# Designing a minibinder for a NarL/FixJ family response regulator

The target was a DNA-binding response regulator of the NarL/FixJ family from Enterobacillus tribolii, possibly represented by only part of the protein.

Target sequence: MPCSTLPSDFIQFSHCSRRILVLEPADITWLGLCRLIETSGKKEIALMRVASADSLEQYISCYAPDMLLLTSVSYRDEILPLVQRLSEITLRYPSLPVTALLKQSIPYLAELLMAFGVTTVLMQSPPLEELADILTTPAHPASKSRGVQLSLNERNVAKALLSGYSVTRLARMLGKDVRTVSAQKRSVIHKLNMSNAGELQVLGGRLMTTEQGEEYEQAV

The starting binder had 94 residues: MLSKEEAFLELIKELEKYAKGYELIVLAGLVKLLIEGEPEERHEVLKKYKKEKGMEAVEKIVKEVAKAIKEAKGVDPNKIKELEEELKELKEEE

Computed backbone of the complex, before any changes:
């Protein structure tokens, strides 16, 4: 989609402004973020909203932001599609910092996001003053897990396993030895800082379950 | 009396006792909408918030905003009455 068809709705105060692309589908959350940044007095921040993960790469290529901020990471049934898009973005734009603000705590979600290239994950609710400072900081010194990003092959294996594929089925689909896929699974478990394979299975189940069980099995 | 910006900041600090992170960002948006929003937009958003968090959460935020309005300069005193009417309408929709 050409850049001329994208909405351009952002606040820009100077040519030296730090340009932050914000993935936020909800109008009220976007309004709140804008208000909090406005009251912080940080004039060097320019925010632009993207309402859908599907549009992220178009906005990145058109506007060349300094940071991507994800404020809606916690919609359980949306996390795996988001992780797929983040994997594509972080591989294509390796210098683009990505910060995620988690809506709710899911065990190992922060490790998963960082393993797919997210730079900073805010697990706890930061104080108001700290949030504005985080957005103006060019580098986040404390969040880096010492080279724990997954390789492209490991990302593909992780996504498939979290989606419910068995090692045996995945090996058959990829035309690979089961022992190769098993070794990649063990590497994924290690890089996510998990104790065992059961924790990967539990995470997969949590990411595929709706918040209410009644939506899990729609009657036909 | 506080300026509008000072009142907003003090209200956000009060809300930090009950909400953090993403939820605080949502509440900041609700506060701005309750103070400056059009009645129809305000009503629709509060209905959605009620559905997600319950009527007690709606009552809490409306009461906190009304309290902050009493402490602020230049805010229309009739706004409190508007917010009370909005709350009443939402209760009747249950």

The site centred on a target helix bearing I28, T29, L31, G32, L33, R35, L36 and T39, with K103, S125, L128 and L131 nearby. The binder faced it mainly with helix 2, flanked by helices 1 and 3. All structures and binding outcomes below were computed, not measured. Each mutant was built on the baseline, the best design up to that point.

## 1. Y22Q/L24R/G29L

All three mutations fell in binder helix 2. Y22 had hydrogen-bonded to target T29 and lain against T71 and K103, L24 had no stable contact, and G29 had grazed target I28, L31 and G32. The predicted verdict was that binding worsened greatly. No reliable complex emerged, and the loss could not be assigned to any one mutation.

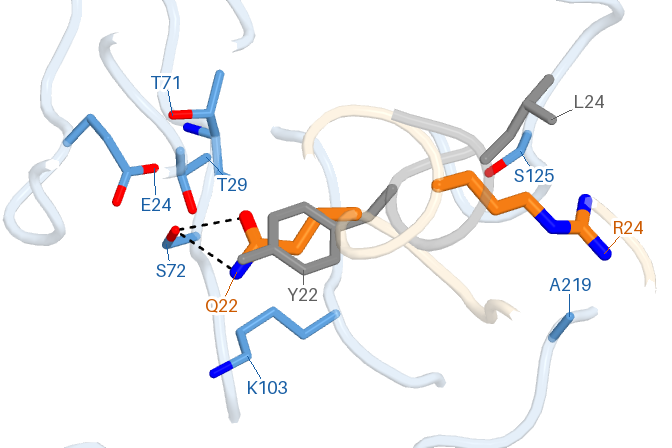
Y22Q and L24R near target T29, T71, K103 and S125, with old side chains gray, new ones orange and target residues blue. Each close-up shows one of several predicted models, with close polar atoms joined by dashes; the text goes by what most predictions agree on, which may be fewer bonds.

## 2. Y22P/V26I/L33T

In binder helix 2, Y22 had met target T29, T71 and K103, V26 had brushed I28 and T29, and L33 had rested on I28. This mutant was notable for sharply impairing predicted binding. Its position on the target became uncertain. Proline cannot supply tyrosine's hydrogen bond and threonine offers less nonpolar surface than leucine, but neither effect was isolated.

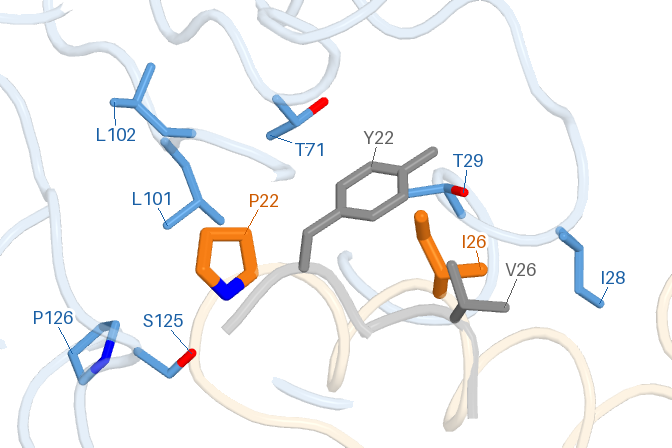
Y22P and V26I, laid onto the baseline pose, near target I28, T29, T71 and L101.

## 3. I12V

I12, in binder helix 1, had leaned on target L36. The predicted call on I12V was essentially no change in binding. Valine still reached L36, suggesting that the lost methyl group mattered little. The baseline kept isoleucine.

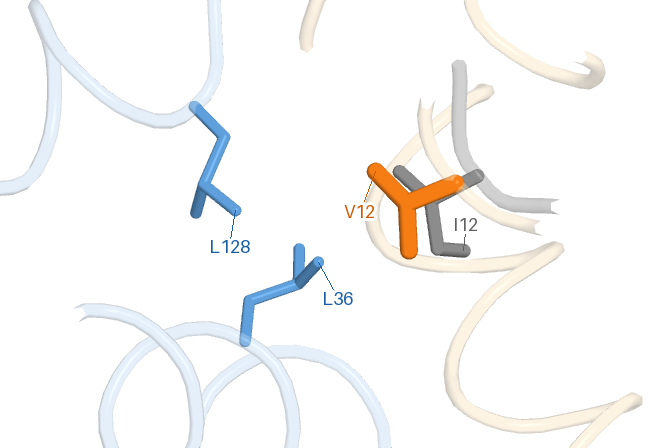
I12V beside target L36 and L128.

## 4. Y22Q/G29L/K48I

Binder Y22 had contacted target T29, T71 and K103, G29 had skimmed I28, L31 and G32, and K48 in helix 3 had no lasting partner. In silico, this looked like a large upgrade, and it became the baseline.

The binder shifted on the target. Q22 met target L101 and K103, L29 lay against L31, G32 and R35, and I48 reached D27 and I28. Binder E16, L24 and V26 gained packing against target P127, L128 and I28, respectively, while F8 and I12 lost their earlier contacts.

Leucine plausibly filled space that glycine had left empty over the target helix, although no mutation was tested alone. Mutant 1 had shared Y22Q/G29L, so the contrast pointed to harm from L24R, help from K48I, or both.

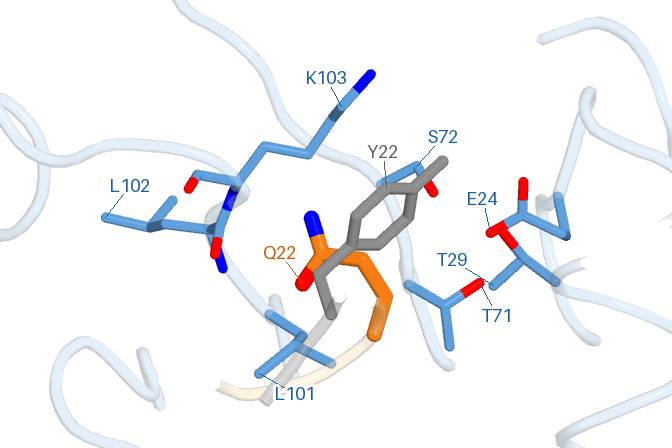
Y22Q near target T29, T71, L101 and K103.

## 5. L24R/A28G/V45A

Binder L24 and A28, in helix 2, had both rested on target L128, while V45 in helix 3 had lightly touched I28 and L31. The takeaway was that predicted binding deteriorated severely. No dependable binding mode remained. Both mutants containing L24R had now fared badly, consistent with a charge being unwelcome near target L128. However, glycine could also have loosened the helix, and alanine removed nonpolar bulk.

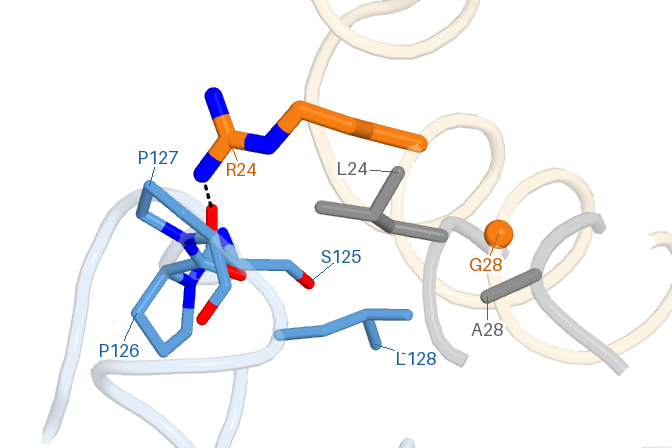
L24R and A28G near target S125, P126, P127 and L128.

## 6. F8Y

F8, in binder helix 1, had no persistent target contact in the baseline. With F8Y, predicted association was favored over the baseline, and the mutation was carried forward. Tyrosine kept the aromatic ring and added a hydroxyl, but it only grazed target L128, which hardly explained the gain.

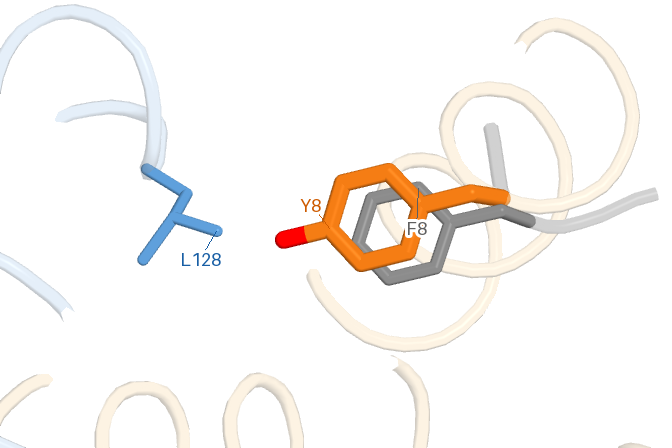
F8Y beside target L128.

## 7. K32D

K32, in binder helix 2, had made marginal contact with target R35, another positive residue. The computed verdict was that binding worsened. This happened even though D32 formed a salt bridge with R35 and binder Q22 gained contact with target L101. The contacts did not account for the loss, though aspartate's poor helix propensity may have outweighed the charge pairing.

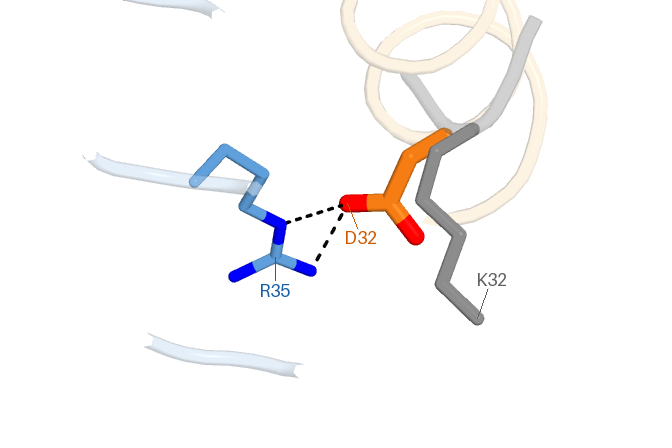
K32D beside target R35.

## 8. V26P

V26, within binder helix 2, had sat against target I28 and T29. V26P stood out for strongly impairing predicted binding. Proline touched the same residues, so the likely cause lay in the backbone: lacking an amide hydrogen, proline tends to distort a helix.

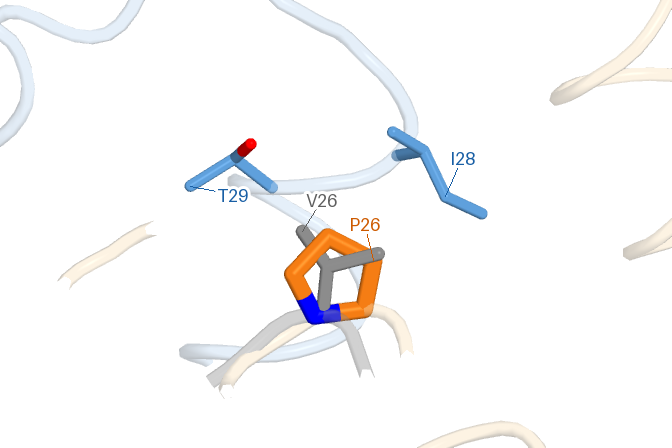
V26P against target I28 and T29.

## 9. Q22Y/I25L/E59S

Binder Q22 had touched target K103, I25 had nestled among G32, L33, L36 and L131, and E59 in helix 4 had no regular partner. The predicted call was much reduced binding. Y22 met target T29, T71 and L101 instead of K103, L25 kept the leucine contacts but lost G32, and S59 stayed unengaged. Tyrosine may have suited the shifted pose poorly, or leucine may have fitted less closely over G32; this mutant could not distinguish them.

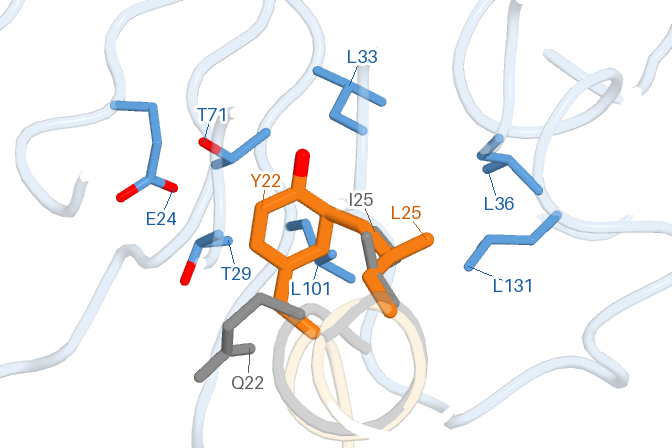
Q22Y and I25L near target T29, L33, L36, T71, L101 and L131.

## 10. L29I

Binder L29, in helix 2, had covered target L31, G32 and R35. Checked computationally, L29I looked like a major downgrade. The complex could no longer be modelled with confidence. Because these side chains are isomers, shape was the likely issue: isoleucine branches next to the backbone and may have crowded the closely apposed helices.

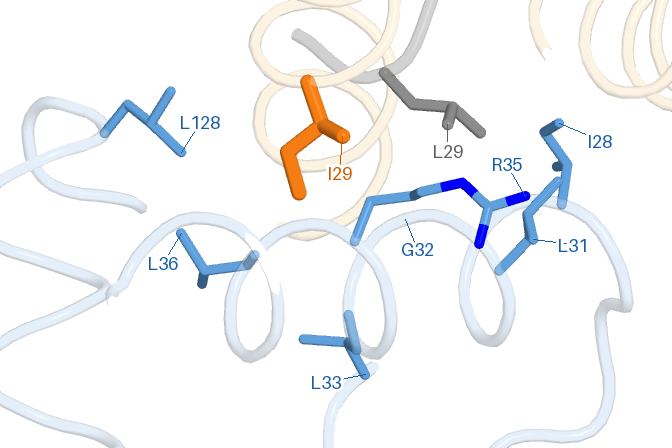
L29I near target I28, L31, G32 and R35.

## 11. E16A/L29V/E52S

Binder E16, in helix 1, had touched target P127 and hydrogen-bonded to the L128 backbone. L29 had covered L31, G32 and R35, and E52 in helix 3 had touched I28 and hydrogen-bonded to the D27 backbone. The takeaway was a steep decline in predicted binding. No credible pose was found. Valine shares isoleucine's early branching, but both glutamates were lost too, so the blame could not be apportioned.

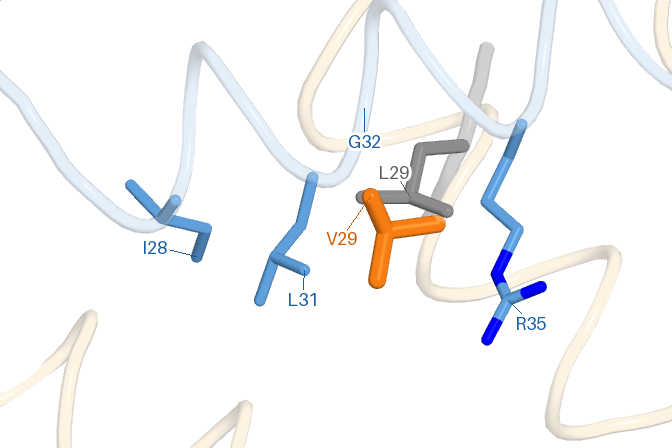
L29V near target I28, L31, G32 and R35.

## 12. R42L

R42, in binder helix 3, had made no consistent contact with the target. For the binder carrying R42L, modelled association was more favorable, making this the new baseline. L42 did not engage the target either. Elsewhere, binder Y8 reached target T39 and Q22 gained packing and a backbone hydrogen bond with L101, while V26 lost T29. The benefit was presumably indirect, perhaps through a change in how the binder's helices sat together.

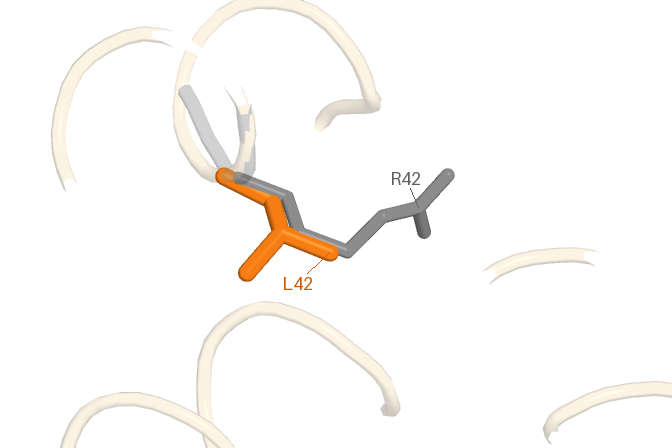
R42L, with no target residue close enough to be drawn.

## 13. E52M

Binder E52 had lain against target A26, D27 and I28, hydrogen-bonding to the backbone of the last two despite D27's like charge. The verdict was far weaker predicted binding. The mutant had no trustworthy pose. Glutamate probably capped the exposed amides at the start of the target helix, a job poorly suited to methionine or to the shorter serine in mutant 11.

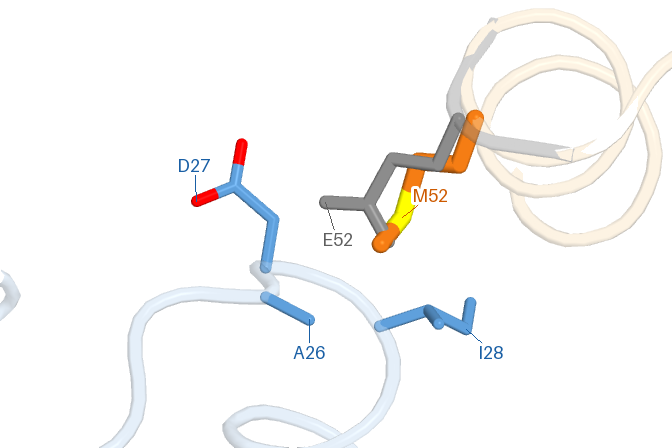
E52M near target A26, D27 and I28.

## 14. I25R

Binder I25, in helix 2, had fitted against target G32, L33 and L131. I25R was notable for heavily impairing predicted binding. The binder adopted a different pose, with R25 only brushing target G205, M208, T209 and T210. The original nonpolar patch probably could not accommodate a long, charged side chain.

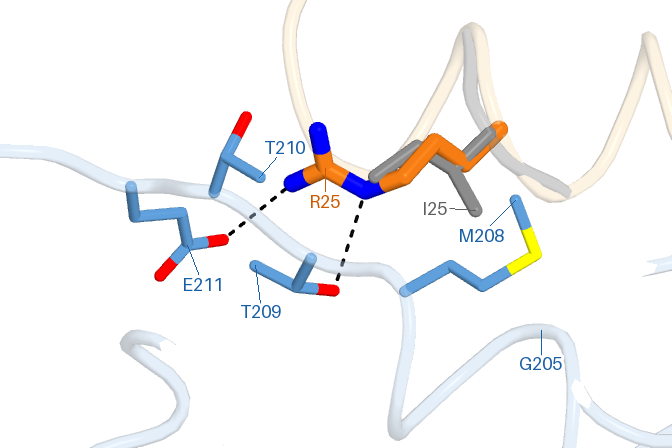
I25R near target G205, M208, T209 and T210, with the baseline binder laid onto the new pose.

## 15. L2M

L2, in the binder's N-terminal loop, had no sustained target contact. The predicted call on L2M was about the same binding. Methionine also stayed clear of the target, as expected for a peripheral position, although binder I25 lost contact with target L33. The mutation was not kept.

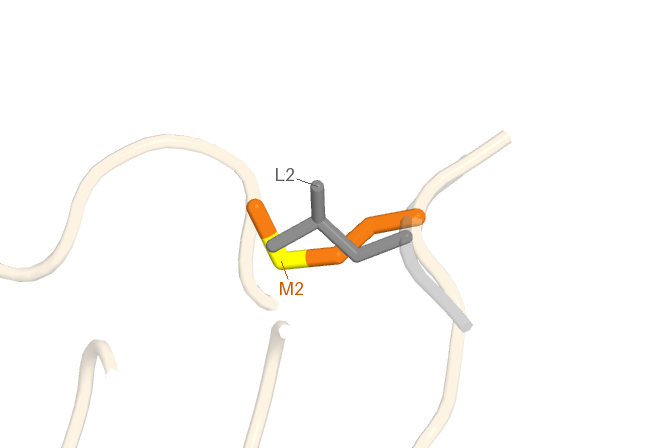
L2M, with no target residue near enough to be drawn.

## What the predictions favored

The best design was mutant 12, carrying F8Y/Y22Q/G29L/R42L/K48I. Its interface was confidently modelled, and its predicted binding was far better than the starting binder's.

Final sequence: MLSKEEAYLELIKELEKYAKGQELIVLALLVKLLIEGEPEELHEVLKIYKKEKGMEAVEKIVKEVAKAIKEAKGVDPNKIKELEEELKELKEEE

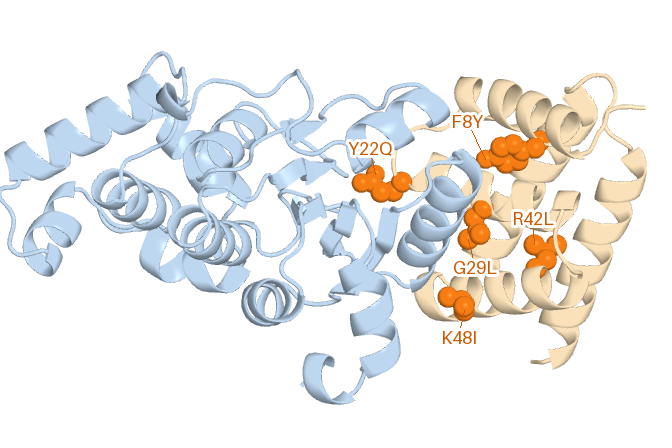
The final complex, with the target pale blue, the binder pale orange and side chains that differ from the start as orange spheres.

The predictions favored a nonpolar face on binder helix 2: L24 against target L128, I25 against G32, L33 and L131, V26 against I28, and L29 across L31, G32 and R35. At binder position 29, leucine was clearly preferred to isoleucine.

Polar binder side chains surrounded this core and bonded to the target backbone: E16 to L128, Q22 to T71 and L101, and E52 to D27 and I28. Only E52 among these was tested alone. Binder E41 also formed a salt bridge with target R35. Tyrosine at binder position 8 and leucine at 42 each helped, for less evident reasons, whereas I48 arrived in a group and was not among the final contacts.

The predictions argued against arginine at binder position 25 and possibly 24, proline at 26, early branching at 29, and loss of the glutamate at 52. They also disfavored aspartate at 32, despite its salt bridge with the target.